The target is a 3-hydroxyacyl-CoA dehydrogenase NAD binding domain-containing protein from Pseudoduganella.

Target sequence: MILLSLHSFTILFKEHPMTLQTSTNRPTPATPVFPPGGITRPFSRVGILGAGETGMHIARSLLDADIPVTVYEPERELLDAATASARTHFQNAVLDGELTASQRDRCVALLAGTINLHHLKDCDVIVDTLNASPEARDGVLRRLNELARTDAVLLTCTADGDASRTAPQMRFPENVLGMRWAAGAGAGQWELVPVKATSERALATATRLINSLA

Starting minibinder: MEEAFKDYTEEEIEYIAKLAYKKFRLNDYDDEDDEDYLDYRDYVYELDDEEFAKFKKVKDIFDELYEELQEQ

The predicted pose of the binder on its target:
């Protein structure tokens, strides 16, 4: 039975490779037939603005915690270099005995890179690490106001985590706070920097995120 | 190869083949069809470590098949 199905699929691909359009004949279930359904995750999706050193450090930490990550970087060459570097990082972790090959493959599978900001529209949390001019960054934030979920939490790393200028630009300032690396108080750790508008819900969500980075 | 399939139904194998094809055809960074791109990641996210290891063996079989078909 299984061999017949695989054989039929192979013949179909050989004769009509372009007729297997997945975008129009997508399987009906949004859920796979056999997902366990019992795995509880702290987040559905985390978005990261910027594929620089800070952004990719956060991405790798989230992937280590089994959290899917979408990294937005508008420059394709920078994105490609950053994602390739992340794959190398996980491979080195296998060589060092810190990960199994299966764990590396899973981390790589959970990482998505994009030049299209629209792909962050369903993120629970968006972490801003953009290293861009104030004007370019404001442009990205303006676009996020149009596309992001109304309940998405925005964590900014710019200005050493001071979100006081970012929050008023957002449609939902109560969902905005800062995040910074606190190196001076022992082994470095992420520290949250809320602003006056920051809601308890946004702070709780951000707390869960930085706990996943530990 | 047949060992890799033993824990799956035919329908499940076909779905994994579709996911592998979507991933094989698309770059991770060039995703004009962004639903295809997210389907793969979302599927993997629902798997624990043991289930992922089983999935990966099946996906690798289809990846090799797609590479062979592309070369011909």
């Amino acid at each position: 039975m299984i061999l017949l199905s695989l054989h039929s699929f192979t013949i179909l691909f050989k004769e009509h490779p372009m007729t297997l359009q997945t975008s129009t004949n997508r399987p009906t279930p949004a859920t796979p037939v056999f997902p366990p359904g019992g795995i509880t995750r702290p987040f559905s999706r985390v978005g990261i603005l910027g594929a620089g050193e800070t952004g990719m450090h956060i991405a790798r930490s989230l992937l280590d915690a089994d959290i899917p990550v979408t990294v937005y970087e508008p420059e394709r060459e920078l994105l490609d270099a950053a994602t390739a570097s992340a794959r190398t990082h996980f491979q080195n972790a296998v060589l060092d005995g810190e990960l199994t090959a299966s764990q590396r493959d899973r981390c790589v599978a959970l990482l998505a890179g994009t030049i299209n900001l629209h792909h962050l529209k369903d993120c629970d949390v968006i972490v801003d690490t953009l290293n861009a001019s104030p004007e370019a960054r404001d442009g990205v934030l303006r676009r996020l106001n149009e596309l992001a979920r109304t309940d998405a939490v925005l964590l900014t790393c710019t200005a050493d985590g001071d979100a006081s200028r970012t929050a008023p630009q957002m449609r939902f300032p109560e969902n905005v706070l800062g995040m910074r690396w606190a190196a001076g108080a022992g082994a470095g750790q992420w520290e949250l920097v809320p602003v006056k508008a920051t809601s308890e819900r946004a702070l709780a969500t951000a707390t869960r995120l930085i706990n996943s980075l530990a | 190869m047949e060992e890799a399939f033993k824990d799956y139904t035919e329908e499940e194998i076909e779905y994994i083949a579709k996911l592998a094809y979507k991933k094989f055809r698309l770059n991770d960074y060039d995703d004009e069809d962004d639903e295809d791109y997210l389907d793969y990641r979302d599927y993997v996210y629902e798997l624990d470590d043991e289930e992922f290891a089983k999935f990966k063996k099946v996906k690798d079989i289809f990846d090799e098949l797609y590479e062979e078909l592309q070369e011909q």

All structures and effects described here are computational predictions, not measurements.

The first mutant, E35D/D42W, shortens an acidic loop residue of the binder and puts a large aromatic ring on helix 2. The starting design has no reliable placement on the target, so neither old residue has known partners. The calculation disfavors the pair. The mutant cannot be placed either, leaving no contacts to explain the result, and the starting design remains the template.

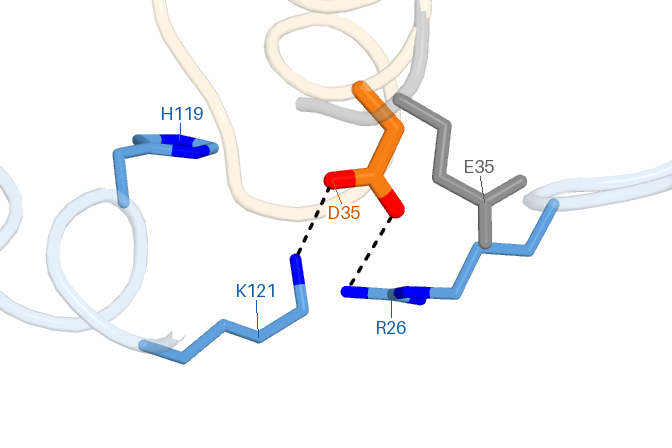
Binder replacement E35D, with the old side chain in gray, the new one in orange, and target R26, H119 and K121 in blue. In every panel, a dashed line is a polar contact in that particular model; the description keeps to bonds found in a majority of the models.

D42W/L47Q pairs the same tryptophan with a polar replacement for a loop leucine, again with no known contacts beforehand. It is expected to reduce affinity, and the binding mode stays uncertain. W42 is common to both mutants and so a suspect, but it has not been tested alone.

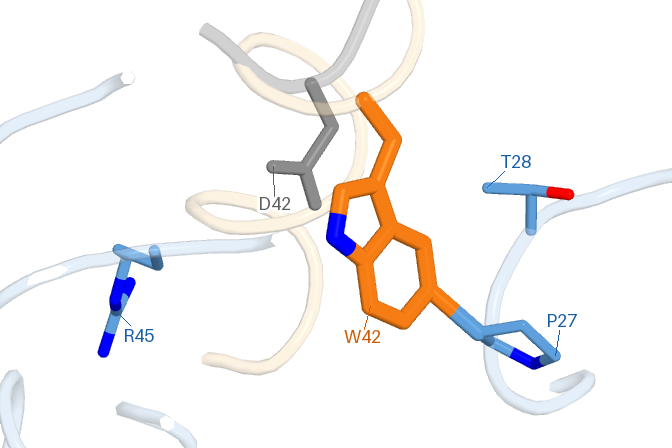
Binder replacement D42W with target P27, T28 and R45.

K22Y/R41K alters two basic binder residues, on helices 1 and 2, whose partners are likewise undefined. Predicted affinity is essentially unchanged. No dependable pose emerges, and the template is kept.

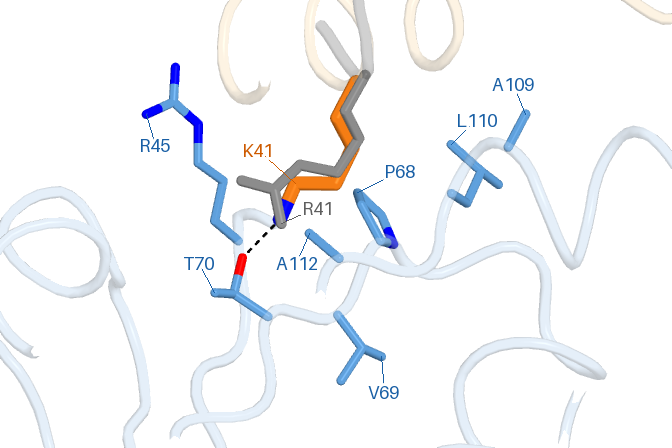
Binder replacement R41K amid target R45, P68, V69, T70 and L110.

E46S/L65Y trims an acid on helix 2 to serine and makes a leucine on helix 3 aromatic; neither old residue has assignable contacts. This mutant is expected to enhance affinity and becomes the template. The binder now has a defined pose, with Y65 lying against target L6 and F9, and S46 grazing target P35, P36 and I39. The ring may cover its hydrophobic patch better, and losing a charge may suit the nonpolar target loop, but the two effects cannot be separated.

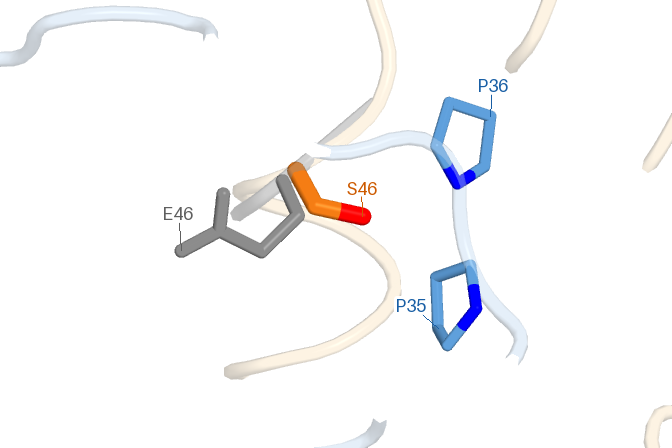
Binder replacement E46S beside target P35 and P36.

In F5N/Y66F, the binder gives up a loop phenylalanine resting on target S5, and the hydroxyl of a tyrosine resting on target F9. The calculation shows no real preference, so the template stands. In a shifted pose, N5 meets target M1, and F66 meets target F9 and F13. Binder I16 also reaches target F34, and the binder's D31 backbone hydrogen-bonds to target H119. Added contacts need not mean tighter predicted binding.

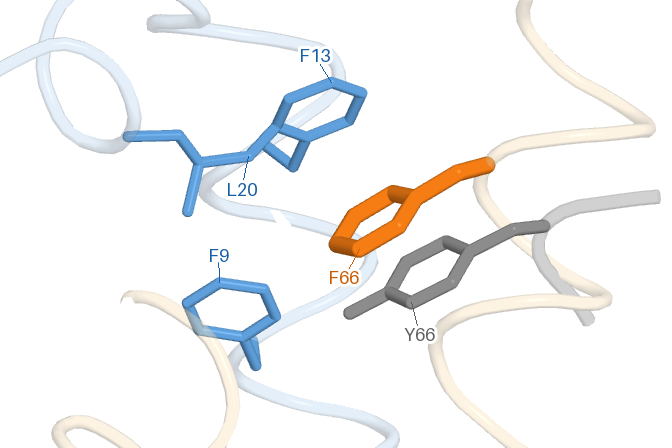
Binder replacement Y66F with target F9, F13 and L20.

Next is Y45D/K56L. Binder Y45 lies against target P68 and L110 and hydrogen-bonds through its backbone to target R41, while binder K56 forms a salt bridge with target D105. The mutant is strongly disfavored by the calculation and is dropped. It has no trustworthy pose, plausibly because it puts a charge against a hydrophobic surface and breaks an ion pair at once.

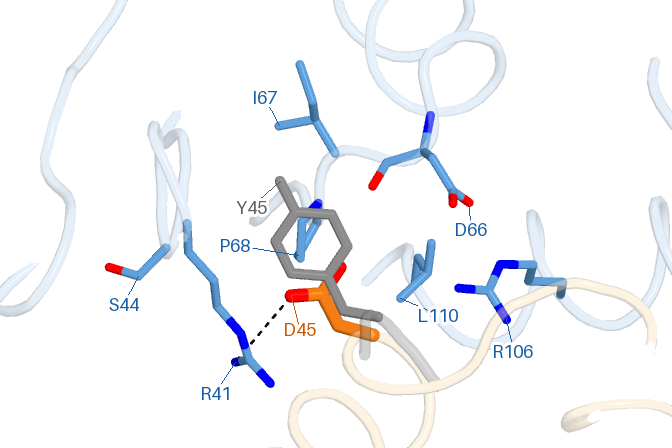
Binder replacement Y45D among target R41, D66, P68, R106 and L110.

E11K/Y43F reverses the charge of binder E11, which skims target F34, and removes the hydroxyl from binder Y43, which sits on target F34 and P35. Expected affinity holds level, and neither replacement is kept. F43 retains both partners, suggesting that the ring suffices for this contact, while K11 just brushes target V33. Binder I16 gains target F34 as binder L47 loses target P36.

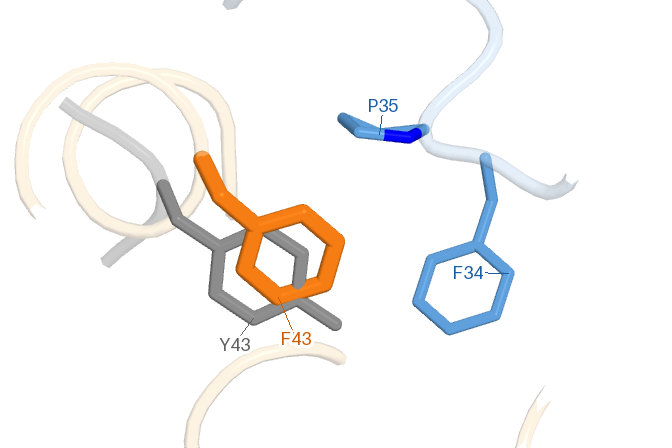
Binder replacement Y43F next to target F34 and P35.

D48Y/Y65M replaces a loop aspartate at the fringe of target I39 and R106, along with the tyrosine covering target L6 and F9. A large reduction in affinity is expected, and the template stays. The pose becomes uncertain. Methionine may be a poor substitute for a ring beside target F9, though the bulk of Y48 could also be responsible.

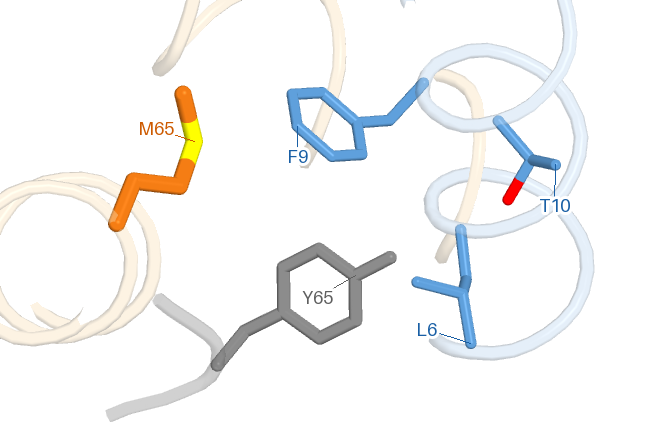
Binder replacement Y65M, overlaid on the template's pose, with target L6, F9 and T10.

F5S/V44Q makes two hydrophobic binder residues polar: F5, which contacts target S5, and V44, which lightly touches target A109. The calculation disfavors it heavily, and it is set aside. The binder can no longer be placed with confidence. Since position 5 accepts asparagine in F5N/Y66F, V44Q is the likelier cause, although this is only an inference.

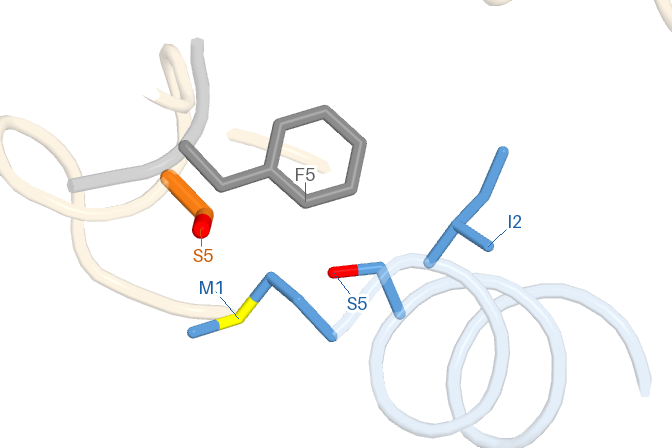
Binder replacement F5S, overlaid on the template's pose, with target M1, I2 and S5.

Y15P/I16D changes neighbors on binder helix 1, where Y15 leans on target F34 and I16 has no consistent partner. The pair is expected to reduce affinity and is not retained. No reliable pose remains. Proline interrupts helical hydrogen bonding and aspartate is a poor helix former, so the binder's own fold may suffer.

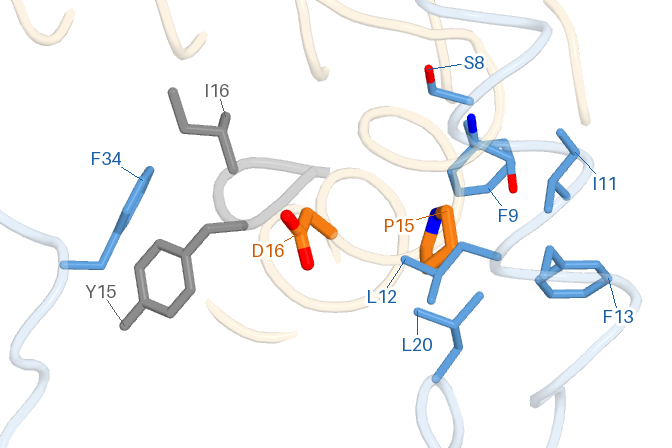
Binder replacements Y15P/I16D, overlaid on the template's pose, with target F9, L12, F13 and F34.

K18E/L38E introduces two glutamates. Binder K18 scarcely reaches target T19, and binder L38 makes no lasting contact. The calculation favors this mutant, which becomes the template. As the pose shifts, E38 forms a salt bridge with target R45, while E18 only skirts target F13 and Q21. Binder D33 gains a hydrogen bond to target H118, and binder L47 leaves target P36. The new ion pair is a plausible explanation, but neither replacement is tested alone.

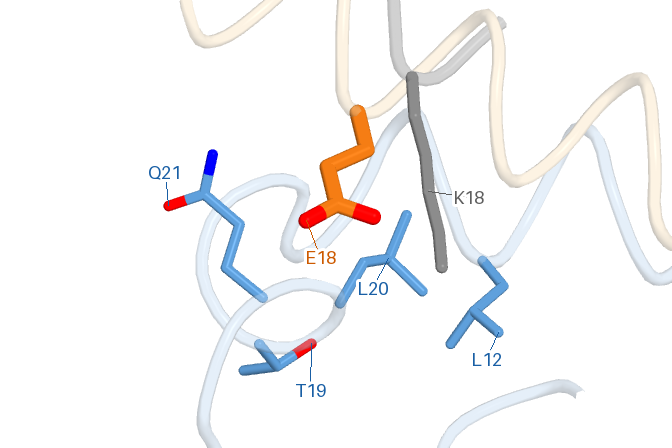
Binder replacement K18E near target L12, T19, L20 and Q21.

Y29R/D48E involves two binder loop residues with marginal contacts, Y29 to target R76 and D48 to target R106. Affinity is expected to fall, so the template is unchanged. R29 finds no steady partner, and E48 rests against target I39 without forming a salt bridge. An arginine may be unwelcome near the positive charge of target R76.

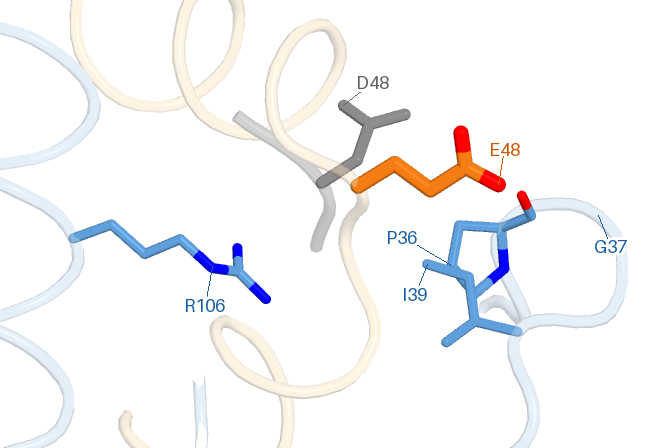
Binder replacement D48E with target P36, G37, I39 and R106.

E10H/E11Y replaces two acids on binder helix 1, neither of which regularly touches the target. The computed effect is neutral, and the pair is not carried forward. H10 remains free, Y11 settles on target P29, and binder Y29 picks up target T70. These additions apparently contribute little on balance.

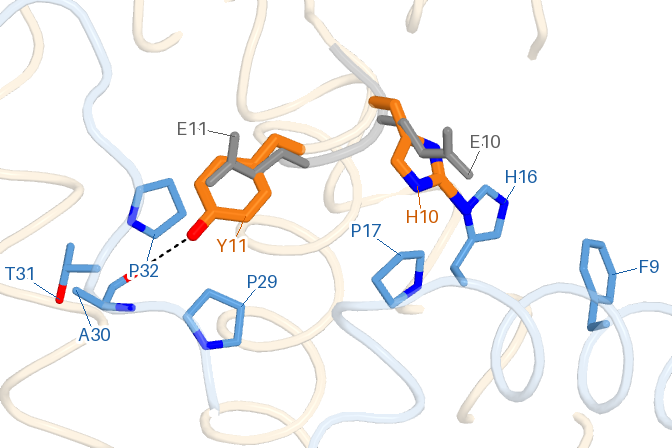
Binder replacements E10H/E11Y with target H16, P17, P29 and P32.

In A17G/R41Q, the binder's alanine starts out against target F13. Its arginine contacts target L110 and hydrogen-bonds to target T70 and the backbone of V69 and L110, while lying close to the like charge of target R45. This mutant is expected to enhance affinity greatly and becomes the template. Q41 keeps the bonds to the target backbone, nestles among target R45, P68 and L110, and now hydrogen-bonds to R45; G17 has no steady contact.

The pose also shifts. Binder L26 meets target H119, and binder N27 hydrogen-bonds to target R76 and G113. Binder D49 moves away from the like-charged target D66, while binder D33 and Y45 lose their bond to target H118 and packing with target F43, respectively. Trading repulsion for a hydrogen bond probably helps, though the glycine may contribute by letting the binder reseat.

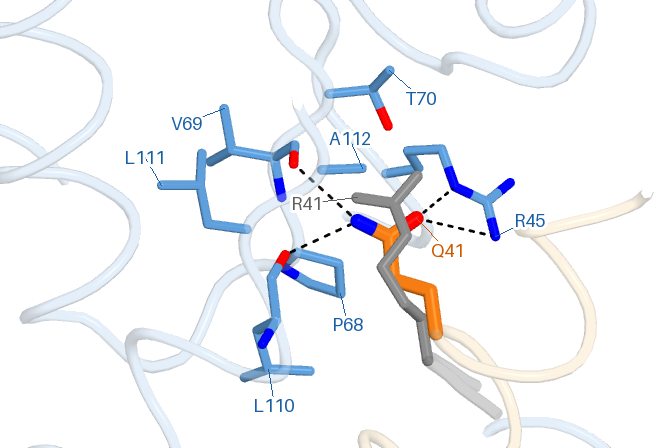
Binder replacement R41Q among target R45, P68, V69, T70 and L110.

D34S/Y45R changes binder D34, which hydrogen-bonds to target N116 and H119, and binder Y45, which fits against target R41, S44 and P68 and hydrogen-bonds to target R41, F43 and R106. It is sharply disfavored by the calculation and discarded. S34 merely touches target H118, while the new arginine keeps target P68 and bonds to the backbone of target F43, S44 and D66. Binder N27, D31 and E32 lose contacts, and binder E38 approaches the like-charged target D122. A loosened loop and the missing ring probably outweigh the gains, which include a bond from the binder's D48 backbone to target R106.

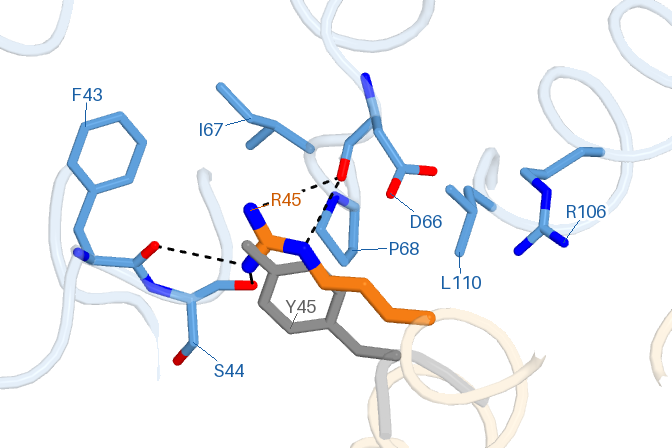
Binder replacement Y45R with target F43, S44, D66 and P68.

The best design overall carries A17G/K18E/L38E/R41Q/E46S/L65Y and is strongly favored over the start, with a confidently predicted interface.

Final sequence: MEEAFKDYTEEEIEYIGELAYKKFRLNDYDDEDDEDYEDYQDYVYSLDDEEFAKFKKVKDIFDEYYEELQEQ

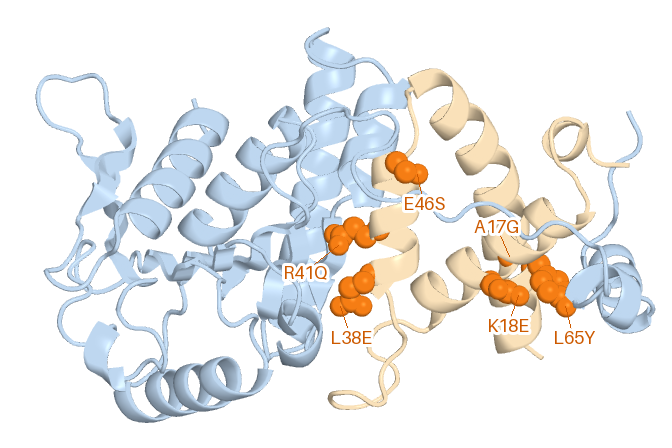
The final complex, with the target in pale blue, the binder in pale orange, and side chains that differ from the start as orange spheres.

The predictions favor an interface centered on binder helix 2. Acidic E38 and D42 pair with target K121 and R45, respectively, in the final pose, and neutral, polar Q41 bonds to target R45 and the nearby backbone. Aromatic or hydrophobic side chains at binder positions 37, 40, 44, 45 and 52 cover the target surface around P68, A109, L110 and A112. In the binder's preceding loop, polar N27, D31 and D34 hydrogen-bond along the target stretch from G113 to H119, while on helix 3 the rings of F62 and Y65 meet target F9.

Because the replacements come in pairs, warnings about single positions are inferences. The predictions argue against a positive charge at binder position 41 beside target R45, either charge in place of binder Y45, and tryptophan at position 42. They also discourage making binder V44 polar, giving up D34 or the Y65 ring, and putting proline in helix 1.